# Reading an antibody interface with a YCII-related protein

The starting design is an antibody Fv, modelled against a YCII-related domain-containing protein from Bacteroidota.

Target sequence: MPHYMLKLVPCRPSFAQDMTDAERAVMMEHIAYWKPYLEDGTMIVFGPVADPAGAYGLGIVAVDSEEQAKQLMADDPASKINTYEYYPMRAVTKG

Starting heavy and light chains: VH: EVQLVQSGAEVKKPGASVKVSCKASGYTFTDYFMYWVRQAPGQGLEWIGEIVIFNLKTNFNEKFKSRATLTVDTSTSTAYLELSSLRSEDTAVYYCARYGLTYYWGQGTLVTVSS VL: DIQMTQSPSSLSASVGDRVTITCKASQNVNALLAWFQQKPGKAPKGLIYSASNLQSGVPSRFSGSGSGTDFTLTISSLQPEDFATYYCQQKRSLPRTFGQGTKVEIK

Backbone model:
Amino acid sequence: MPHYMLKLVPCRPSFAQDMTDAERAVMMEHIAYWKPYLEDGTMIVFGPVADPAGAYGLGIVAVDSEEQAKQLMADDPASKINTYEYYPMRAVTKG
Amino acid sequence: EVQLVQSGAEVKKPGASVKVSCKASGYTFTDYFMYWVRQAPGQGLEWIGEIVIFNLKTNFNEKFKSRATLTVDTSTSTAYLELSSLRSEDTAVYYCARYGLTYYWGQGTLVTVSS
Amino acid sequence: DIQMTQSPSSLSASVGDRVTITCKASQNVNALLAWFQQKPGKAPKGLIYSASNLQSGVPSRFSGSGSGTDFTLTISSLQPEDFATYYCQQKRSLPRTFGQGTKVEIK
């Protein structure tokens, strides 16, 4: 099964420190969006990465195709304000 | 003091269009999203859609998607809802609301659709 | 669409009463639920966000609880200014949907 690393790049470098009320609301929806996918195994792990050059979101998905990964990212409420990058990944899992 | 001031009441015939304005003040307009919600007489609240002001992305309730247009004018800090092909069941008070954890609401605009 | 069902549709109460309003979602909405108050001829006013968080300026007699599909708004001691219609709204999915409302009337 193909895996993709999803990188959610904030609209500005200071996003994690100065989110508006609207942006905080979107990020709560973003967490709720991925939770059922964590439960069904599509999302293996997700969360913020504390990179000193600027925090970003990371997720690792196990999907049937690149098209499925694109659709999952497009449906994420965070796509209204932040931008996804994604990369194919050869995952080693505890399996 | 966040304020959302909407345009005045409108009377329209079936098949016409209406454009409701919502002028924002007291905050940085482009930092937020605008929701549009309506309430038919004696009825509950119905979400029409949203616009993310800084990038102009929109999402709609499918019920309105073919007839509703959301736009903004950042130079005047004003959001607009345009609803086309009006029917009598579109008679309602139309509200703008600034989206967030907390909402700020406009005063509402009565749109009456009658022959 | 996620349907939101409020109970009761209306109630009569006296000043000082404890009032409880429930809201049931047709699907799990986590804690992404808001409560609003609306008086006749006025725009809605926010009370509670994220199921249990009191908005700034809202009296402490209001509280919210619940998660998943079952939510409660409580007014611990009803005041004269609390006679209004109350709505819940889910913010989990698009379209956003509201409960049908609960009218709180003076007895």

Numbering is sequential along each chain. Every structure and binding outcome here is predicted by computation, not measured.

The Fv sits on a mostly helical surface. Heavy CDR-H3 lies along the target's Asp21, Ala22 and Ala25, while CDR-H2 gathers around target Lys80 and Ile81. Heavy Phe33 touches target Val26 and Ile81. Light Leu32 covers target Met28, Glu29 and Ala32, and light Arg96 forms a salt bridge with Glu29. This design is the current lead at the outset.

## Heavy N55S and L101V, light K91H and R96Q

Problem: Do these mutations compromise predicted binding relative to the current lead?

Solution: Yes, severely. The mutant cannot be placed reliably. In the lead, heavy Asn55 hydrogen-bonds to the backbone of target Lys80, heavy Leu101 holds Asp21 and Ala25, and light Arg96 pairs with Glu29, which light Lys91 grazes. With all four changed, none can be singled out.

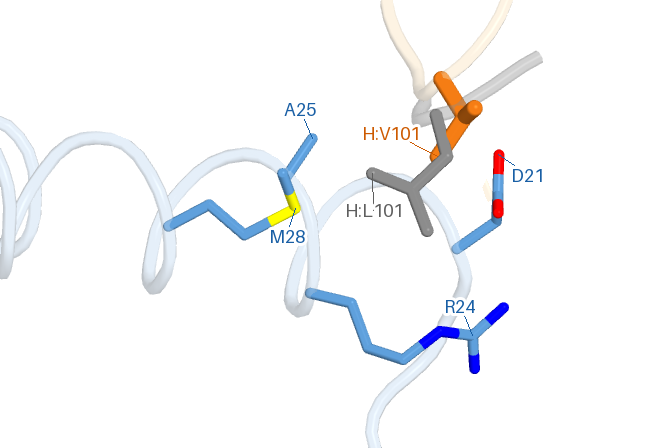
Heavy L101V beside target Asp21, Arg24, Ala25 and Met28, with the old side chain gray, the new one orange and the target blue. Throughout, dashed lines are the polar contacts of just the one model drawn; the text counts only contacts that most of the models share.

## Heavy V52I, T58I, N59Y and Y99F

Problem: Suppose these four are swapped in. Is that an upgrade for predicted binding?

Solution: Yes, a large one, and the mutant becomes the current lead. In CDR-H2, Ile52 keeps contact with target Lys80, Tyr59 rests against that lysine where asparagine only brushed it, and Ile58 makes no lasting contact. In CDR-H3, Phe99 gives up the Glu29 hydrogen bond and Ala22 contact to lie across Ala25, Val26 and Glu29. Light Asn30 also engages target Tyr33, though heavy Lys57 and Thr102 lose hydrogen bonds. Better nonpolar packing may outweigh those losses, but the credit belongs to the set.

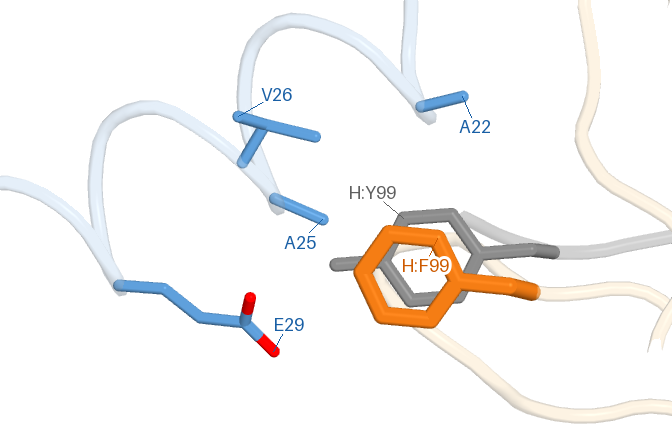
Heavy Y99F with target Ala22, Ala25, Val26 and Glu29.

## Heavy Y32M, light A31S

Problem: Determine whether this mutant retains, exceeds or falls short of the lead's predicted binding.

Solution: It falls far short. In CDR-H1, Tyr32 spans target Asp21 and Ala22, whereas methionine reaches only Ala22. Light Ser31 loses alanine's faint touch on target Ala32, and heavy Phe99 slips off Val26 and Glu29. The flat ring may help brace neighbouring loops, though it is not tested alone.

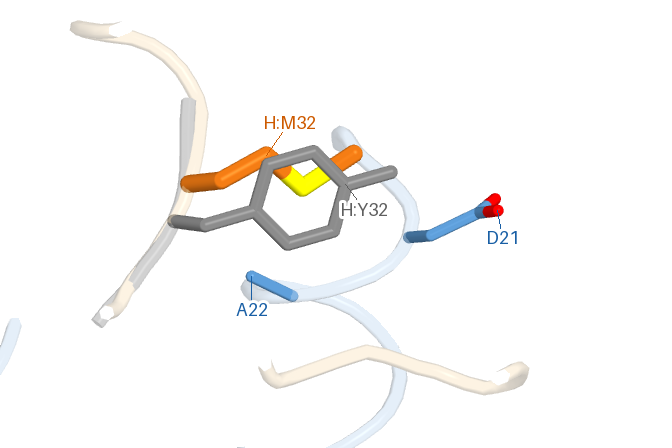
Heavy Y32M with target Asp21 and Ala22.

## Heavy Y59N, light N30V

Problem: Does this pair compromise predicted binding?

Solution: Yes, badly. Restoring heavy Asn59 removes most of that position's contact with target Lys80. In CDR-L1, Val30 keeps Tyr33 and Pro36 and adds Tyr37, but its side chain cannot replace asparagine's hydrogen bond to the Tyr33 backbone. Either loss could matter.

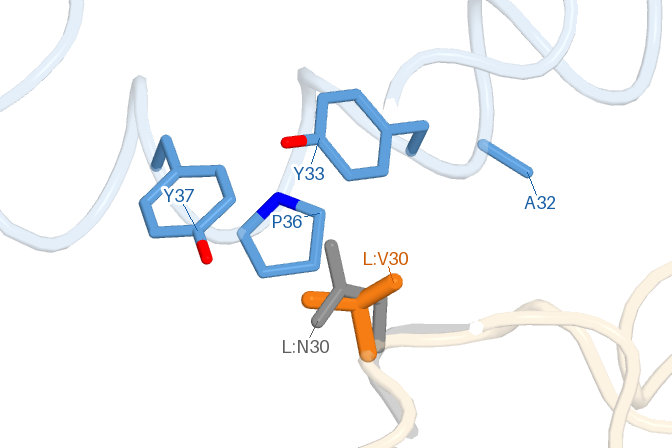
Light N30V with target Ala32, Tyr33, Pro36 and Tyr37.

## Heavy D31E, light S50I

Problem: Would swapping in these two be an upgrade for modelled binding?

Solution: Yes, and the mutant becomes the current lead. Heavy Glu31 touches target Thr20 just as aspartate does. In CDR-L2, Ile50 settles against Met28 and Glu29, which serine only skims. A larger hydrophobic group suits methionine and plausibly explains the gain, although the two mutations arrive together.

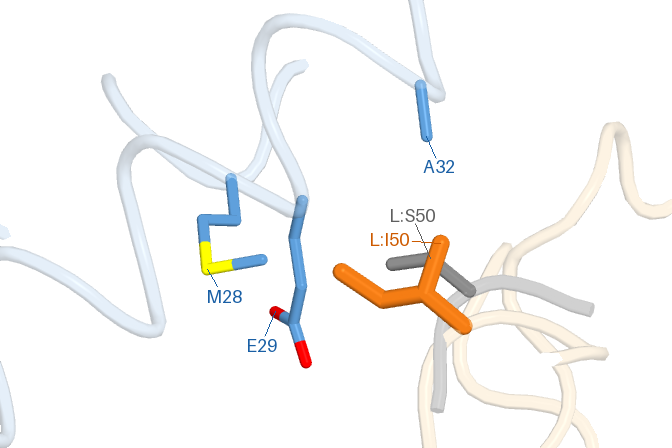
Light S50I with target Met28, Glu29 and Ala32.

## Heavy E31P and N55E, light N30D and R96K

Problem: Does this mutant retain, exceed or fall short of the lead's predicted binding?

Solution: It falls short by a wide margin. Heavy Glu55 and light Asp30 lose the hydrogen bonds to the backbones of target Lys80 and Tyr33. Unlike asparagine's amide, a carboxylate cannot donate such a bond, which may be the problem. Heavy Pro31 still meets Thr20, light Lys96 keeps a positive charge near Lys80, and heavy Phe54 leaves Ile81.

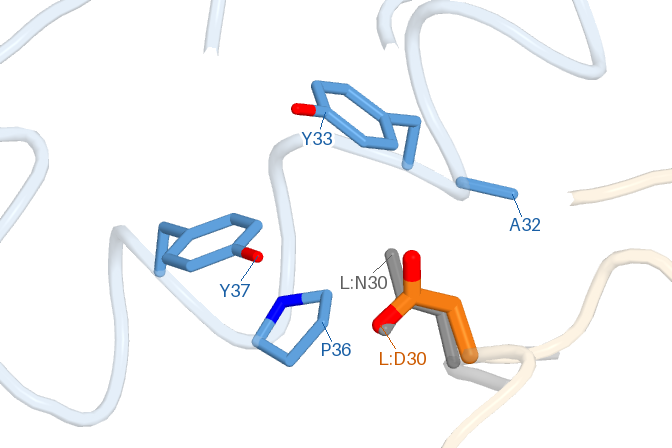
Light N30D with target Ala32, Tyr33, Pro36 and Tyr37.

## Heavy R98Y, light A31S

Problem: Do these mutations compromise predicted binding relative to the current lead?

Solution: Yes, they do. In CDR-H3, Arg98 forms a salt bridge with target Asp21. Tyrosine substitutes hydrogen bonds to Asp21 and the Ala22 backbone, while heavy Tyr32 loses both residues. The charge pair may be worth more, but light Ser31, again out of touch with Ala32, could contribute.

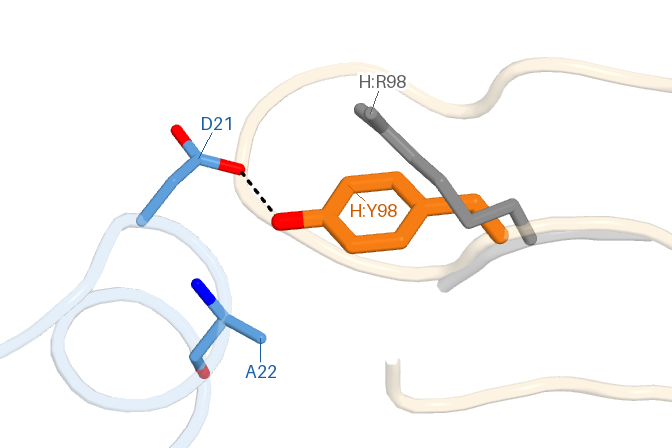
Heavy R98Y with target Asp21 and Ala22.

## Light L94N

Problem: Suppose L94N is swapped in. Is that an upgrade for predicted binding?

Solution: No, more of a wash, so the current lead stays. Neither leucine nor asparagine at this CDR-L3 position makes lasting contact with the target, which probably explains the tolerance.

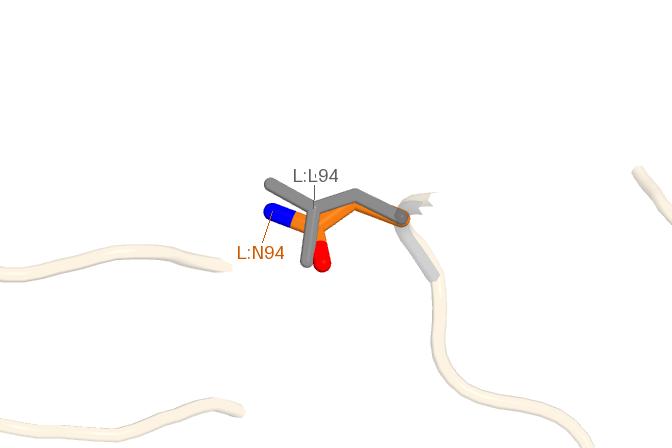
Light L94N, with no target residue near enough to draw.

## Light Y49N

Problem: Determine whether this mutant retains, exceeds or falls short of the lead's predicted binding.

Solution: It exceeds it and becomes the current lead. Framework Tyr49 leans on target Met28, and asparagine gives up that contact. Meanwhile, heavy Leu101 gains Arg24, light Leu32 gains Pro77 and light Ile50 gains Ala32. Removing the bulky ring may let the surrounding loops sit closer.

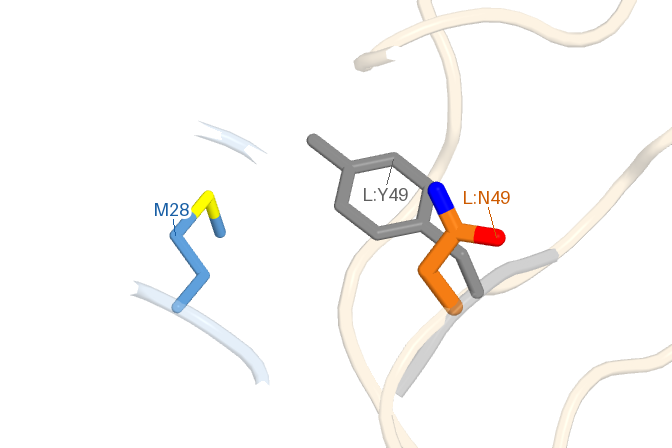
Light Y49N with target Met28.

## Light L32D

Problem: Does L32D compromise predicted binding?

Solution: Yes, drastically, leaving no dependable model of the complex. In CDR-L1, Leu32 nestles among target Glu29, Tyr33 and Pro77. Aspartate would remove hydrophobic surface and put a negative charge beside Glu29, both likely reasons for this single mutation's cost.

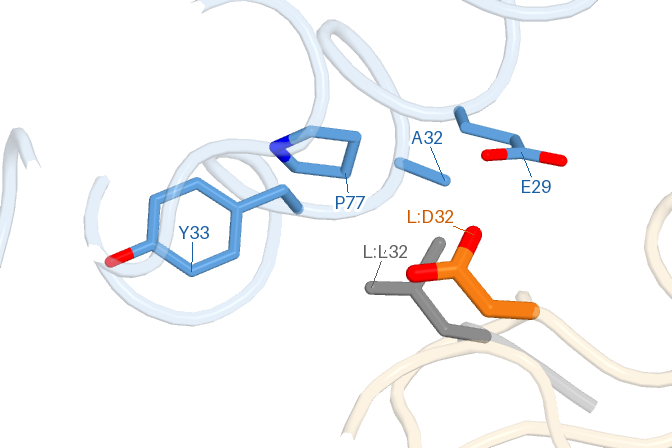
Light L32D with target Glu29, Ala32, Tyr33 and Pro77.

## Heavy F33S

Problem: Would swapping in F33S be an upgrade for predicted binding?

Solution: No, a steep downgrade, with the binding position left uncertain. In CDR-H1, Phe33 bridges target Val26 and Ile81, hydrophobic residues on separate helical stretches. A small, polar serine presumably cannot fill that space.

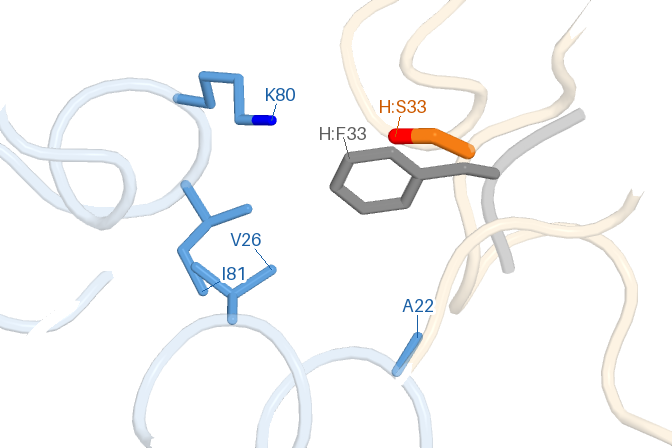
Heavy F33S laid onto the earlier design's pose, with target Ala22, Val26, Lys80 and Ile81.

## Heavy Y59R and L101F

Problem: Does this mutant retain, exceed or fall short of the lead's modelled binding?

Solution: It falls far short. Arg59 still lies against target Lys80 but brings a like charge to it. Phe101 keeps the backbone hydrogen bond to Asp21, yet trades Arg24 and Ala25 for Met28. Repulsion, a poorly fitting ring or both could be responsible.

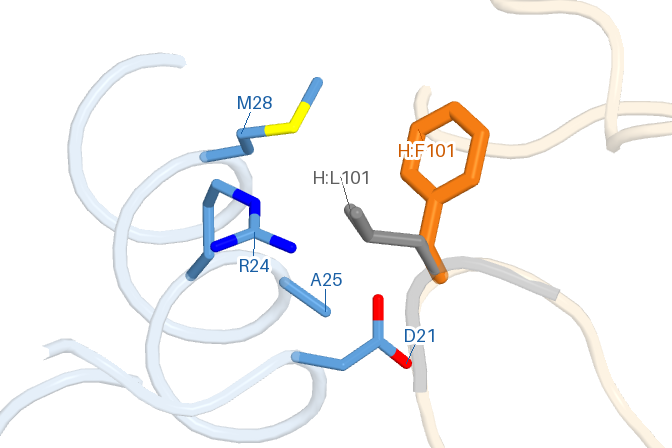
Heavy L101F with target Asp21, Arg24, Ala25 and Met28.

## Heavy E50Q and L101D

Problem: Do these mutations compromise predicted binding relative to the current lead?

Solution: Yes, greatly, and the Fv docks differently. Neutral Gln50 loses the salt bridge to target Lys80. Aspartate at 101 would crowd Asp21 with negative charge in the old arrangement, and in the new one it lands near the equally acidic Glu66 and Glu67. Either mutation might dislodge the antibody.

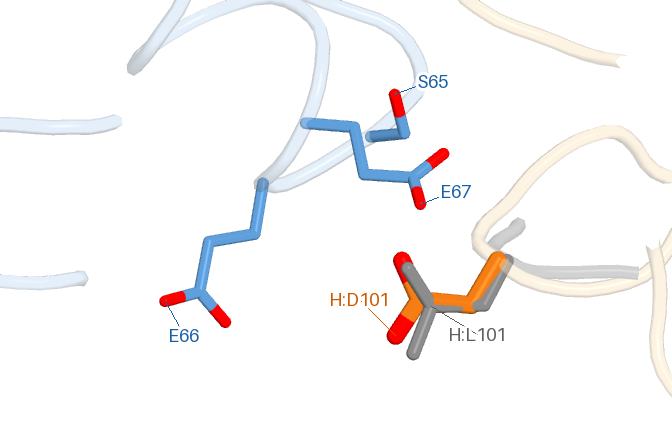
Heavy L101D with target Ser65, Glu66 and Glu67, the old binder laid onto the new pose.

## Heavy E31Y and F54L, light R92K and R96L

Problem: Suppose these four are swapped in. Is predicted binding upgraded?

Solution: No, it is sharply downgraded. The Fv shifts, and none of the new side chains holds the target. Heavy position 31 loses Thr20 and position 54 loses Ile81. In CDR-L3, Lys92 keeps arginine's charge but not its Asp75 salt bridge, Tyr37 hydrogen bond or Tyr33 contact. Leu96 removes a like charge near Lys80, but any benefit is hidden.

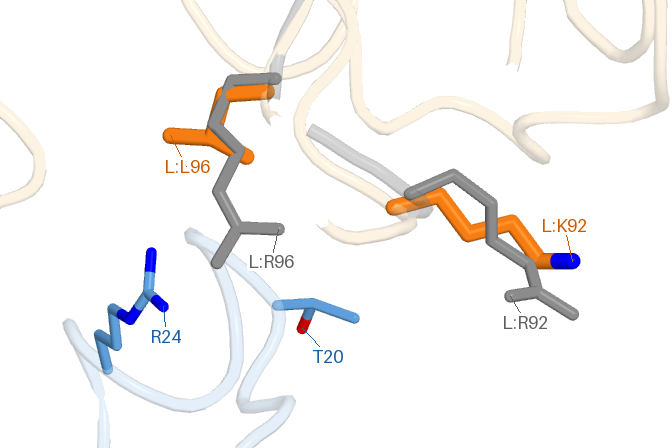
Light R92K and R96L with target Thr20 and Arg24, the old binder laid onto the new pose.

## Heavy E31D, light K91L

Problem: Determine whether this mutant retains, exceeds or falls short of the lead's predicted binding.

Solution: It falls short. Heavy Asp31 preserves the contact with target Thr20. In the current lead, light Lys91 forms a salt bridge with Glu29, which leucine merely brushes. That lost charge pair is the likelier cause, though the reversal at heavy 31 cannot be excluded.

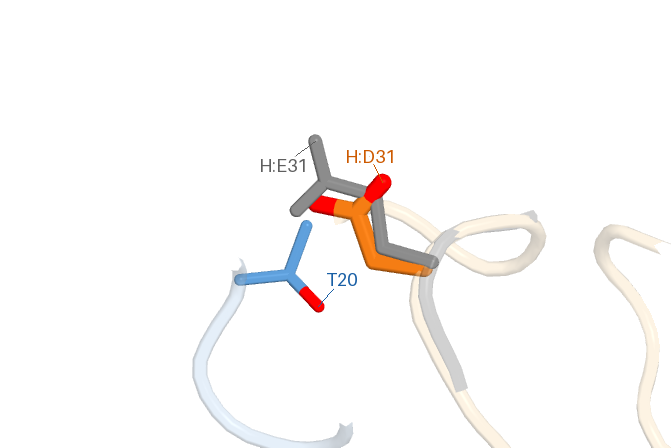
Heavy E31D with target Thr20.

## Heavy R98H, light I50N

Problem: Does this pair compromise predicted binding?

Solution: Yes, it does. Heavy His98, shorter and mostly uncharged, loses the salt bridge to target Asp21. Light Asn50 keeps Glu29 and Ala32 but lets go of Met28. The result fits a preference for arginine at the first position and a hydrophobic group at the second, without separating them.

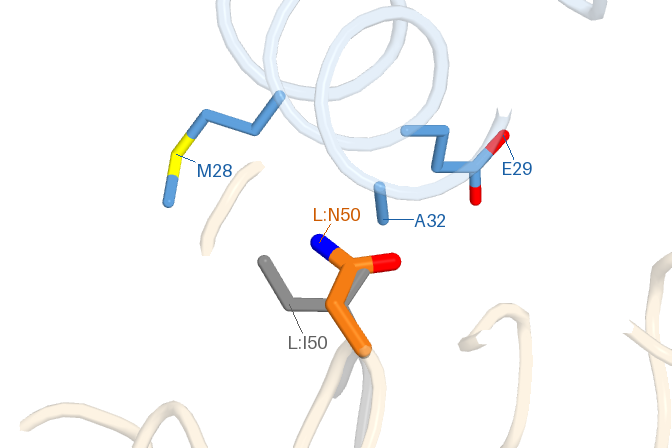
Light I50N with target Met28, Glu29 and Ala32.

## Heavy E31A, I52G and G100R, light R92K

Problem: Would swapping in these four be an upgrade for predicted binding?

Solution: No, a major downgrade, with the Fv docked elsewhere. Heavy Gly100 sits near target Asp21, Ala22 and Ala25, where arginine may not fit, and Arg100 instead meets Asp40, Gly41, Thr42 and Ala62. Heavy Gly52 loses Lys80, heavy Ala31 moves from Thr20 to Met1, and light Lys92 abandons Tyr33, Tyr37 and Asp75. These relocated contacts cannot identify the cause.

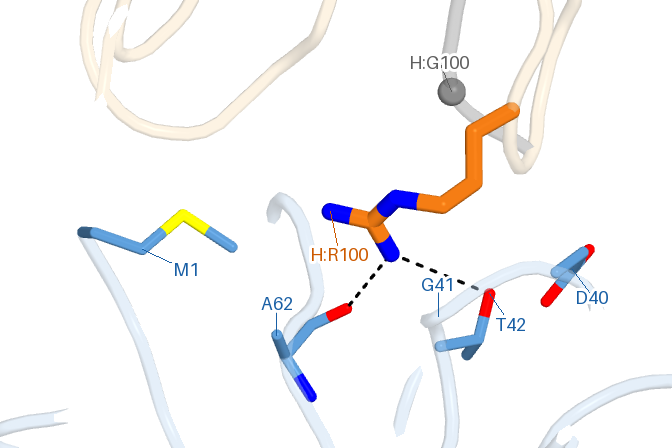
Heavy G100R with target Met1, Asp40, Gly41, Thr42 and Ala62, the old binder laid onto the new pose.

## What this target wants

The best design carries heavy D31E, V52I, T58I, N59Y and Y99F with light Y49N and S50I. It is predicted to bind far better than the start, through a confidently modelled interface.

Final heavy and light chains: VH: EVQLVQSGAEVKKPGASVKVSCKASGYTFTEYFMYWVRQAPGQGLEWIGEIIIFNLKIYFNEKFKSRATLTVDTSTSTAYLELSSLRSEDTAVYYCARFGLTYYWGQGTLVTVSS VL: DIQMTQSPSSLSASVGDRVTITCKASQNVNALLAWFQQKPGKAPKGLINIASNLQSGVPSRFSGSGSGTDFTLTISSLQPEDFATYYCQQKRSLPRTFGQGTKVEIK

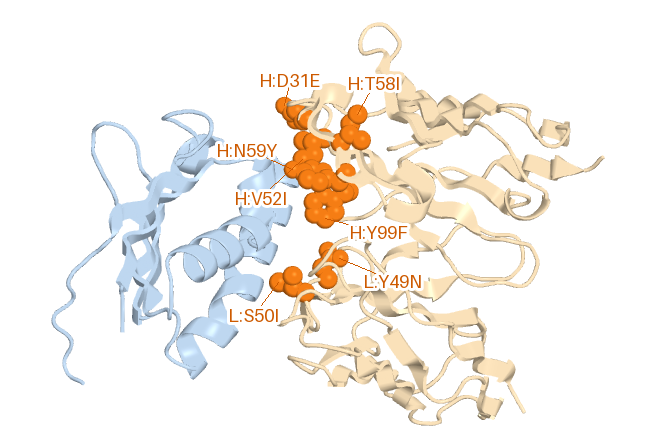
The final complex, with the target pale blue, the binder pale orange and side chains that differ from the start as orange spheres.

Single mutations give the clearest guidance. The predictions favor a large hydrophobic side chain at heavy 33 against target Val26 and Ile81, and leucine at light 32 beside Tyr33 and Pro77. They prefer asparagine to tyrosine at light 49, while light 94 accepts either residue tried.

Combined mutations support the rest less directly. The predictions favor nonpolar cover for the target's Asp21 to Ala32 stretch from heavy Tyr32, Phe99 and Leu101 and light Ile50, with heavy Ile52, Phe54 and Tyr59 around Lys80 and Ile81. They also favor complementary charges: heavy Glu50 for Lys80, heavy Arg98 for Asp21, light Lys91 for Glu29 and light Arg92 for Asp75. Asparagines at heavy 55 and light 30 supply hydrogen bonds to the target's backbone.

The modelled results argue against small or acidic replacements at the hydrophobic anchors, new like charges beside Lys80, Asp21 or Glu29, and extra bulk at heavy 100 and 101.